# Shaping a minibinder against an ArsR family transcriptional regulator

Let's begin with the surface our binder covers. It belongs to a bacterial ArsR family transcriptional regulator, and it is built almost entirely from helices. Leucine, valine, methionine and aromatic side chains make much of it hydrophobic, with acidic and basic residues among them.

Here is the target, possibly one domain of the full protein: MPTDVLSTTFAALADPTRRAILARLRSGECSVTELAEPFDMSMPAVSKHLRVLERAGLIERRRDAQWRRCRINAGPLKEVVDWAEHYRHLWEERLDRMDVYLQELQAKEKSHGRKQRGK

And here is our starting minibinder, 65 residues long: SKSKEKEEILKSAQKSYNRAMRILNELLKFLKKNGDSSSETIKFIKETKKFYEFLPFVYVIVALS

Predicted starting complex, target first:
């Protein structure tokens, strides 16, 4: 599995603004102007995010009669899904163990809170 | 039906994301609070968190495309 594709994709998706941009593009192609207004961002700031997404291969530009319309490219996302499904049982098992650990920590904090109530 | 099945898969992915974010963020919070966080444990939690941060959008785009 190419780690460069996964690492680039994970880095691009780590930013909540970039995730929100992709969510908007899921509903249809958008121009930079259409993306900038809802996010209350300058066009240069939106363009910076779009360059990161494009470099990761997560969007592509369409050359119809309209310049700079962006759409989602699902290819790198499909690779992430395939990778995740291949290891799903491992990830879910690890999450279950972390959940047990978290419950133990929360139980200790709850016990300390009871003592502090002055009983 | 296919439409109902796809909707159930997306709901399951969203539930898994919400659960994972709750567990992982609370763990990071506890470990940061006591200062007893090994770099390996924090690294593992952050890597797991990155995996789950993408799932809702990834599943929607791929499964429905």
């Amino acid at each position: 599995m190419p780690t460069d594709v996964l690492s680039t994709t994970f880095a691009a998706l780590a930013d909540p603004t970039r995730r929100a941009i992709l969510a908007r593009l899921r509903s249809g192609e958008c121009s930079v102007t259409e993306l900038a207004e809802p996010f209350d961002m300058s066009m240069p700031a939106v363009s910076k995010h779009l360059r990161v997404l494009e470099r990761a291969g997560l969007i592509e530009r369409r050359r119809d009669a309209q310049w700079r319309r962006c759409r989602i490219n699902a290819g790198p996302l499909k690779e992430v899904v395939d990778w995740a499904e291949h290891y799903r049982h491992l990830w879910e098992e690890r999450l279950d163990r972390m959940d047990v650990y978290l419950q133990e920590l929360q139980a200790k904090e709850k016990s300390h809170g009871r003592k502090q109530r002055g009983k | 039906s296919k439409s109902k099945e796809k909707e159930e898969i997306l709901k399951s992915a969203q539930k898994s994301y919400n659960r994972a974010m709750r567990i992982l963020n609370e763990l990071l919070k506890f470990l940061k609070k006591n200062g007893d966080s090994s770099s390996e444990t924090i690294k593992f939690i952050k890597e797991t968190k990155k995996f789950y941060e993408f799932l809702p959008f990834v599943y929607v785009i791929v499964a429905l495309s």

Nothing here has been tested at the bench, so every structure and every change in binding is a model's prediction. Each design is made from, and compared with, the best one so far, which we'll call the baseline.

## p.Phe44Tyr

We make p.Phe44Tyr in the binder's second helix, and predicted affinity rises. The starting design cannot be placed reliably on the target, so we have no old contacts to compare. Tyr44 lies against target Arg94 and Met98 and hydrogen-bonds to Arg94. Its hydroxyl plausibly suits a spot where polar and hydrophobic surfaces meet. This becomes the baseline.

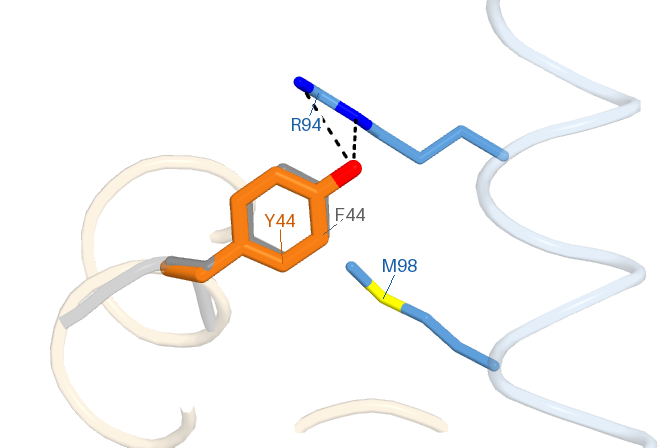
Here is p.Phe44Tyr, with the old binder laid onto the new pose, the old side chain gray, the new one orange, and target Arg94 and Met98 blue. Here and below, any dashes link polar atoms that lie close in one sampled model; some don't hold up in repeat predictions, and the text doesn't count them.

## p.Leu27Ser

With p.Leu27Ser, in the first helix, computed binding goes down. Leu27 nestles against target Met98, Tyr101 and Leu102, whereas the serine variant has no dependable placement. A small polar side chain probably cannot fill that hydrophobic patch. We keep leucine.

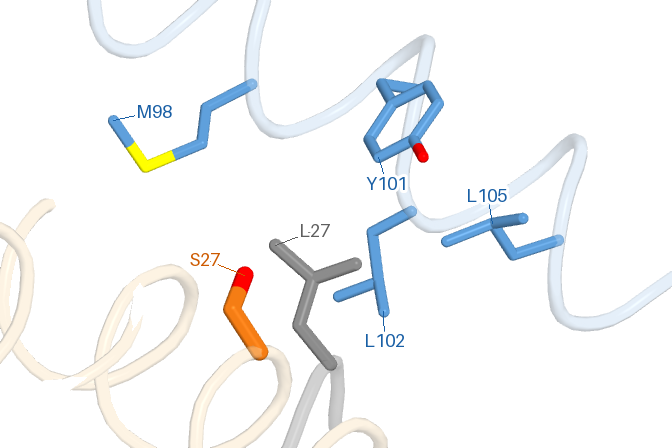
This is p.Leu27Ser with target Met98, Tyr101, Leu102 and Leu105.

## p.Ile23His

One turn earlier, p.Ile23His underperforms in silico by a wide margin. Isoleucine rests on target Met98 and Asp99, but with histidine the binder's position becomes uncertain. A flat, polar ring seems a poor replacement for a branched hydrocarbon here, so Ile23 stays.

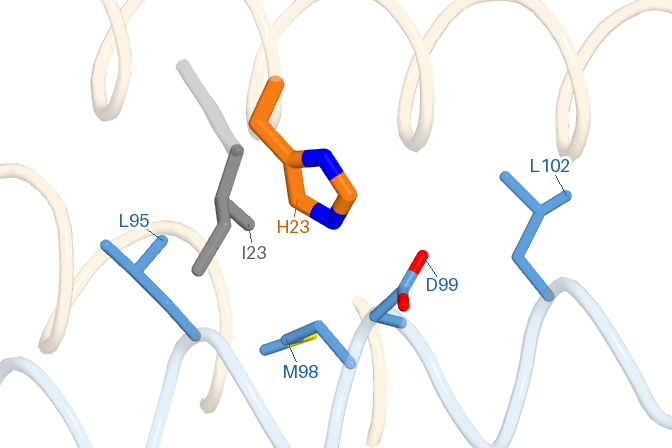
We see p.Ile23His with target Leu95, Met98, Asp99 and Leu102.

## p.Glu26Tyr

Predicted affinity falls with p.Glu26Tyr, also in the first helix. Glutamate leans on target Leu102, and the tyrosine variant yields no trustworthy complex. Perhaps a bulky, rigid ring fits badly, though we have no new contacts to confirm that. The baseline stands.

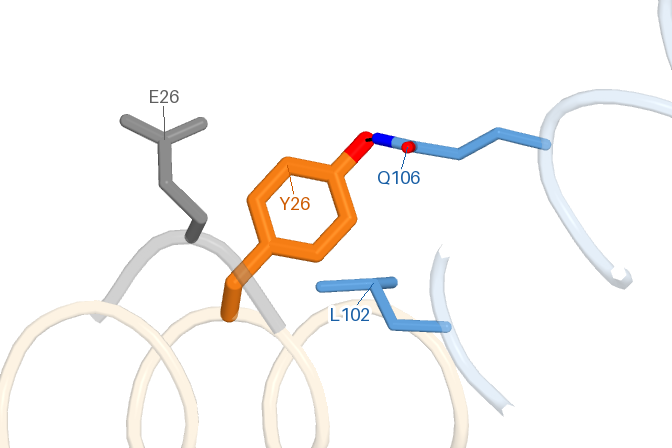
Target Leu102 and Gln106 accompany p.Glu26Tyr.

## p.Phe54Ile and p.Tyr59Lys

This design pairs p.Phe54Ile with p.Tyr59Lys in the second helix, and computed binding goes up sharply. Ile54 keeps phenylalanine's contacts with target Phe10 and Leu13 and adds Ala14. Lys59 still lies against target Val81, but replaces tyrosine's hydrogen bond to Glu85 with packing and a salt bridge. Lysine can serve both partners, having a hydrocarbon stem and a charged tip.

The wider interface shifts too. Binder Ile45, Thr48 and Leu55 pick up target Met98, Arg94 and Ala84, respectively, while binder Ser16, Phe51 and Val58 let go of Arg88, Trp83 and Val80. We can't credit either substitution alone, and both go forward.

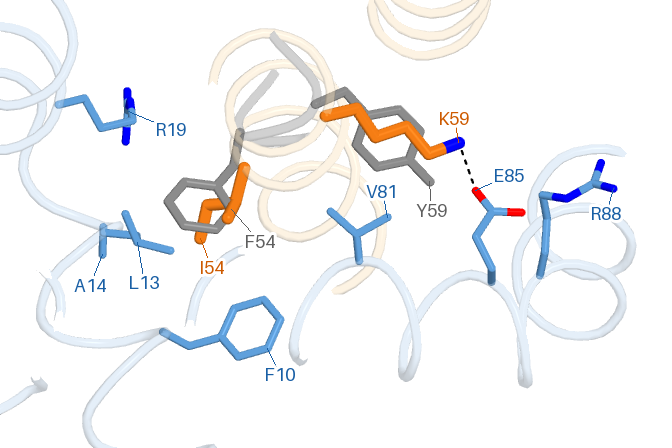
Here p.Phe54Ile and p.Tyr59Lys appear with target Phe10, Leu13, Ala14, Arg19, Val81, Glu85 and Arg88.

## p.Tyr52His

On the same helix, p.Tyr52His outperforms the baseline in silico. Tyrosine sits against target Leu95, while histidine only grazes Trp91 and Leu95. The smaller ring may be easier to accommodate, but these contacts don't really explain the gain. His52 joins the baseline.

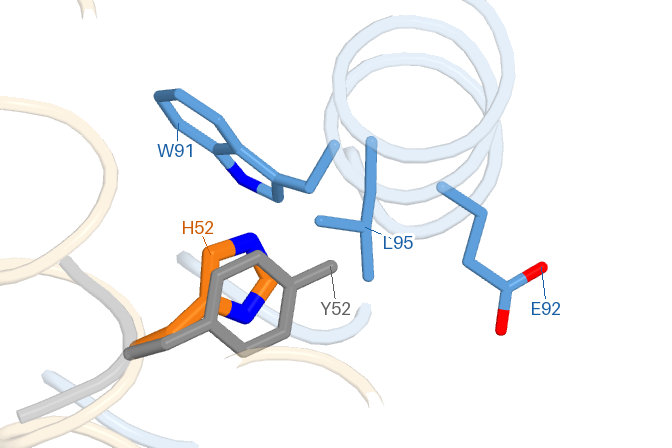
This is p.Tyr52His with target Trp91, Glu92 and Leu95.

## p.Arg22Pro

When we introduce p.Arg22Pro, computed binding goes down. Arginine just brushes target Asp99, and proline makes no lasting contact, although binder Leu31 gains one with target Tyr101. Proline lacks the backbone hydrogen used in helical hydrogen bonding, so the likely cost is strain in the first helix. We keep arginine.

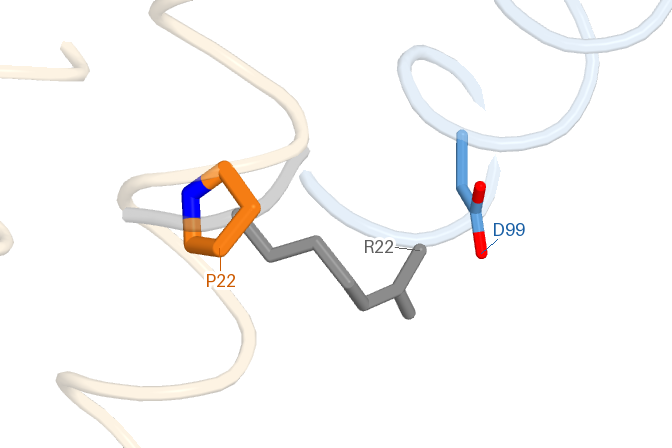
We see p.Arg22Pro with target Asp99.

## p.Ser16Glu

Earlier in that helix comes p.Ser16Glu, and predicted affinity rises. Serine has no consistent partner, but the longer glutamate reaches target Trp91. Binder His52 and Leu55 also settle against Trp91, and Ile61 meets target Leu77, while binder Arg19 and Val58 lose target Leu95 and Val81, respectively. The benefit may come from enclosing the tryptophan, since no new salt bridge appears. We carry Glu16 forward.

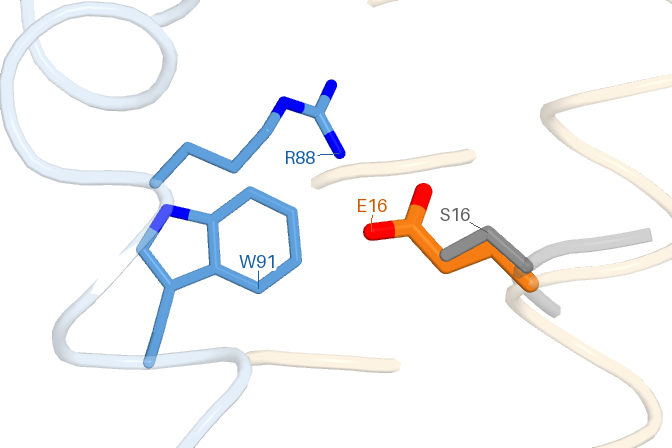
Target Arg88 and Trp91 are drawn with p.Ser16Glu.

## p.Ala20Gly

The substitution p.Ala20Gly sends computed binding down steeply. Alanine's methyl group presses on target Leu95, which glycine hardly reaches. Binder Arg19 and His52 gain contact with Leu95, and Val58 with target Val81, without making up the loss. Both the missing methyl and a floppier first helix could contribute. Ala20 remains.

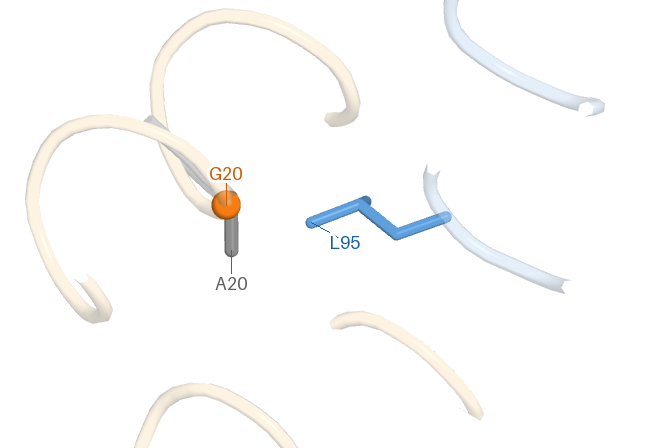
Here is p.Ala20Gly with target Leu95.

## p.Phe57Leu

With p.Phe57Leu, in the second helix, predicted affinity falls a long way. Phenylalanine spans target Arg19 and Leu22, and leucine retains only Arg19. Binder Phe51 also loses target Phe10, and Val58 loses target Val80. Being hydrophobic is apparently not enough here, and the ring's reach and shape may help seat its neighbours. Phe57 stays.

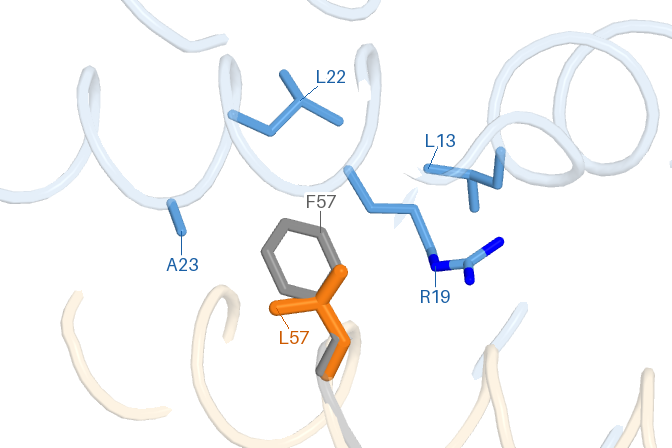
This is p.Phe57Leu with target Leu13, Arg19, Leu22 and Ala23.

## p.Leu64Ser

Near the binder's C terminus, p.Leu64Ser leaves computed binding about where it was. Leucine lies along target Arg26, while serine only skims it, which suggests that this contact contributes little. The baseline keeps leucine.

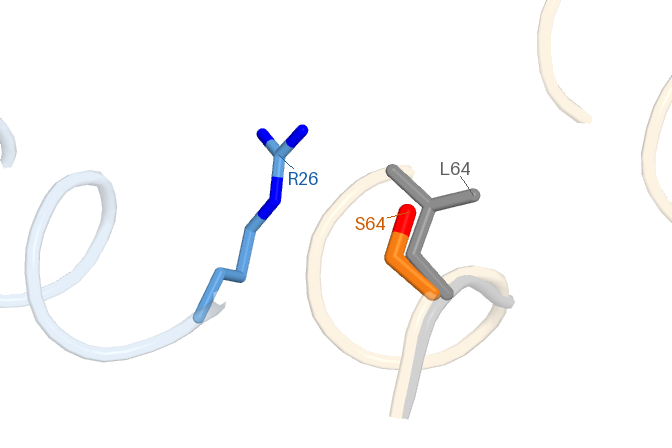
We see p.Leu64Ser with target Arg26.

## p.Glu26Met

We return to binder position 26 with p.Glu26Met, and predicted affinity holds roughly steady. Methionine rests on target Leu102, just as glutamate does. Unlike tyrosine, both are slender and flexible, so shape may matter more than charge here. We stay with glutamate.

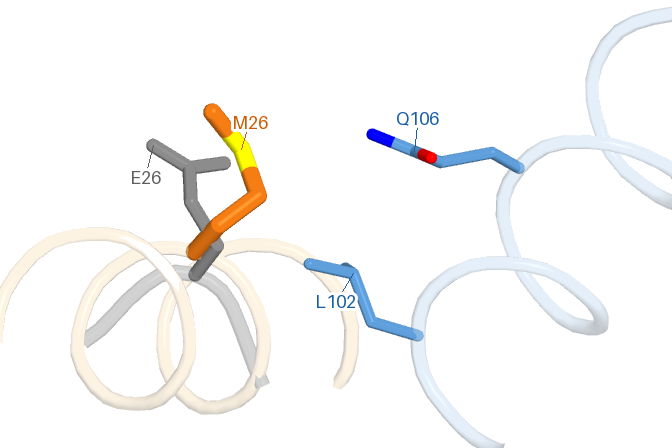
Target Leu102 and Gln106 are shown with p.Glu26Met.

## p.Arg19Asn and p.Phe57Trp

Together, p.Arg19Asn and p.Phe57Trp underperform badly in silico. On the first helix, binder Arg19 forms salt bridges with target Asp96 and Asp99, whereas the short, neutral asparagine merely brushes Leu95. On the second, Trp57 gives up phenylalanine's contacts with target Arg19 and Leu22 and finds no stable replacement.

Binder Glu53 also loses its salt bridge to target Arg19, and His52 and Leu55 come off target Trp91. New contacts from binder Ile45, Phe51 and Val58 to target Met98, Ala84 and Leu13 don't compensate. Lost charge pairing, an oversized ring or both could be responsible. Neither substitution is kept.

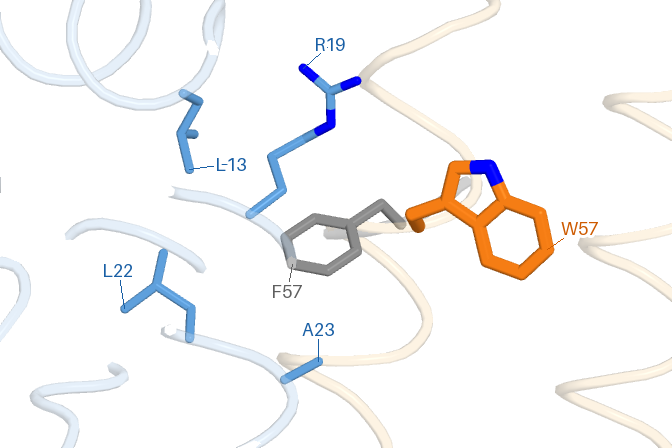
Here is p.Phe57Trp with target Leu13, Arg19, Leu22 and Ala23.

## p.Glu26Gln

Computed binding is essentially unchanged by p.Glu26Gln. Glutamine preserves the contact with target Leu102 and adds a hydrogen bond to Gln106. That bond brings no evident gain, perhaps because water serves those groups equally well. Glu26 stays in the baseline.

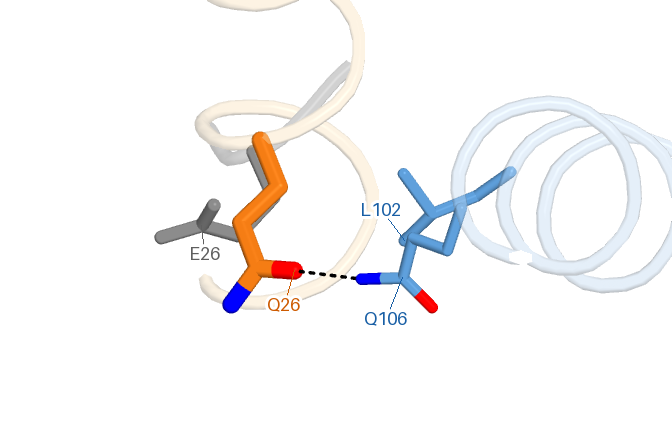
This is p.Glu26Gln with target Leu102 and Gln106.

## p.Lys33Arg and p.Val58Ala

A design combining p.Lys33Arg and p.Val58Ala comes out about level in silico. In the first helix, Lys33 has no regular partner, while arginine forms a salt bridge with target Glu109. In the second, alanine keeps valine's contact with target Leu77 but drops Val80. Binder Phe51 gains target Ala84, and Val62 loses target Val81. The effects may cancel, or each may be small. We adopt neither.

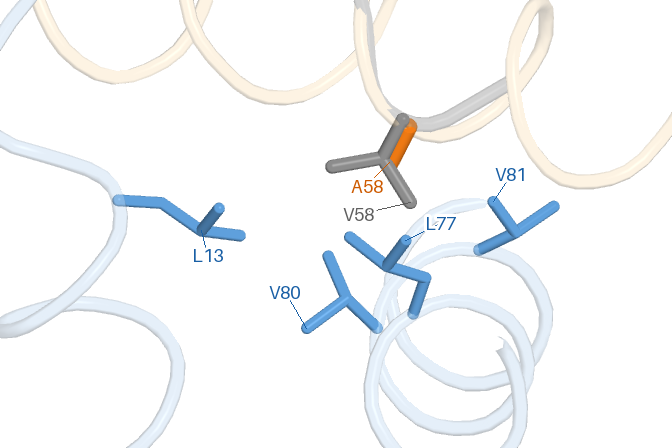
We see p.Val58Ala with target Leu13, Leu77, Val80 and Val81.

## p.Thr48Tyr

Predicted affinity scarcely moves with p.Thr48Tyr, in the second helix. Threonine touches target Met98, while tyrosine spreads across Arg94, Leu95 and Met98 and hydrogen-bonds to the backbone of Trp91. Meanwhile, binder Tyr44 loses its packing against Arg94, so the new ring may partly be taking over a neighbour's job. We retain threonine.

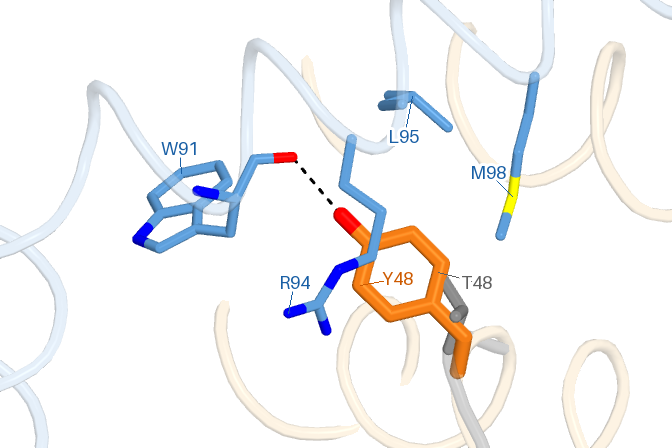
Target Trp91, Arg94, Leu95 and Met98 appear with p.Thr48Tyr.

## p.His52Val and p.Lys59Ile

We combine p.His52Val with p.Lys59Ile, and computed binding goes down dramatically. In the baseline, His52 lies against target Trp91, and Lys59 touches target Val81 and pairs with Glu85, despite the positive Arg88 nearby. The variant can't be positioned with confidence. Valine has no ring and isoleucine no charge, and either loss might matter. Both substitutions are set aside.

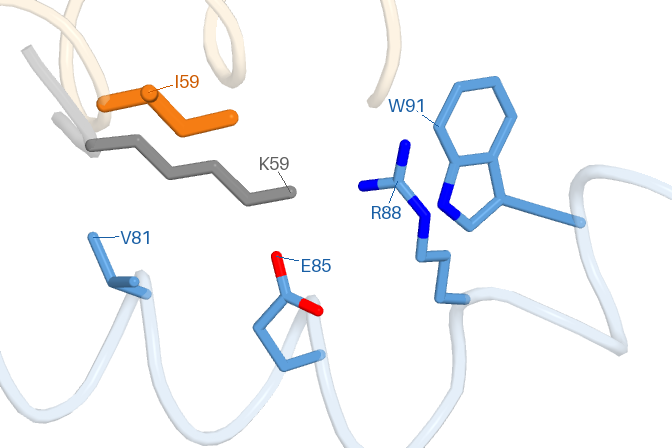
Here is p.Lys59Ile with target Val81, Glu85, Arg88 and Trp91.

## p.Ile23Trp

With p.Ile23Trp, predicted affinity falls heavily. Isoleucine fits among target Leu95, Met98 and Asp99, and the tryptophan variant has no reliable bound arrangement. Since histidine also fares poorly, this spot seems to favor a compact aliphatic shape over a ring, even a largely hydrophobic one. We keep Ile23.

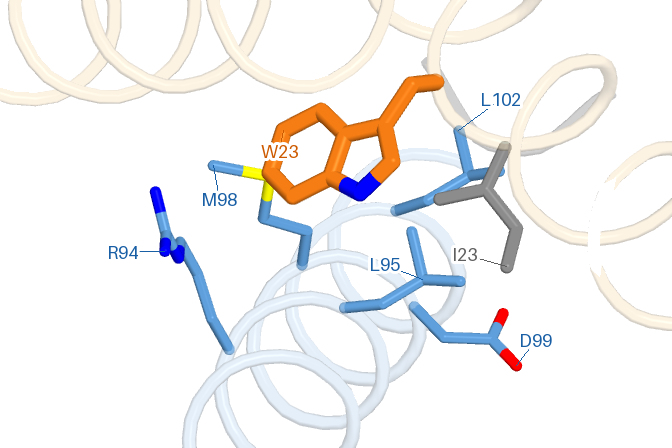
The p.Ile23Trp variant is laid onto the earlier design's pose, with target Arg94, Leu95, Met98, Asp99 and Leu102.

## What this target wants from a binder

The best design overall carries p.Ser16Glu, p.Phe44Tyr, p.Tyr52His, p.Phe54Ile and p.Tyr59Lys. It far outperforms the start in silico, and its interface is predicted with confidence.

Here is its sequence: SKSKEKEEILKSAQKEYNRAMRILNELLKFLKKNGDSSSETIKYIKETKKFHEILPFVKVIVALS

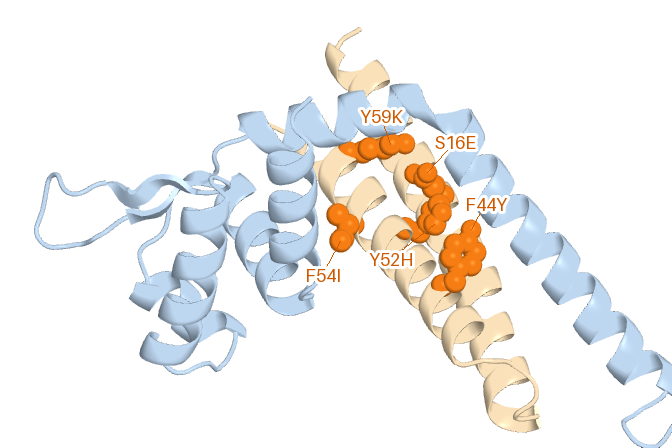
The whole final complex is shown with the target pale blue, the binder pale orange, and the side chains that differ from the start as orange spheres.

On the binder's first helix, the predictions favor closely fitting aliphatic side chains. Ala20, Ile23, Leu24 and Leu27 cover the target's strip of Leu95, Met98, Tyr101 and Leu102. On the second helix, they favor phenylalanine at 57, against target Arg19 and Leu22, and tyrosine at 44, against Arg94 and Met98. Around target Trp91, they prefer histidine to tyrosine at binder position 52, and glutamate to serine at 16.

Isoleucine at 54, facing target Phe10 and Leu13, and lysine at 59, facing Glu85, are favored as a pair. Further charge pairing links binder Arg19 to target Asp96 and Asp99, and binder Glu53 to target Arg19, although no design isolates its value.

The predictions leave some freedom at 48 and 64, and at 26 among flexible side chains. They argue against rings at 23, tyrosine at 26, serine at 27, leucine at 57, and helix-weakening glycine at 20 or proline at 22. An added contact does not always raise computed binding, so they favor preserving the hydrophobic fit first and judging each addition by what happens to its neighbours.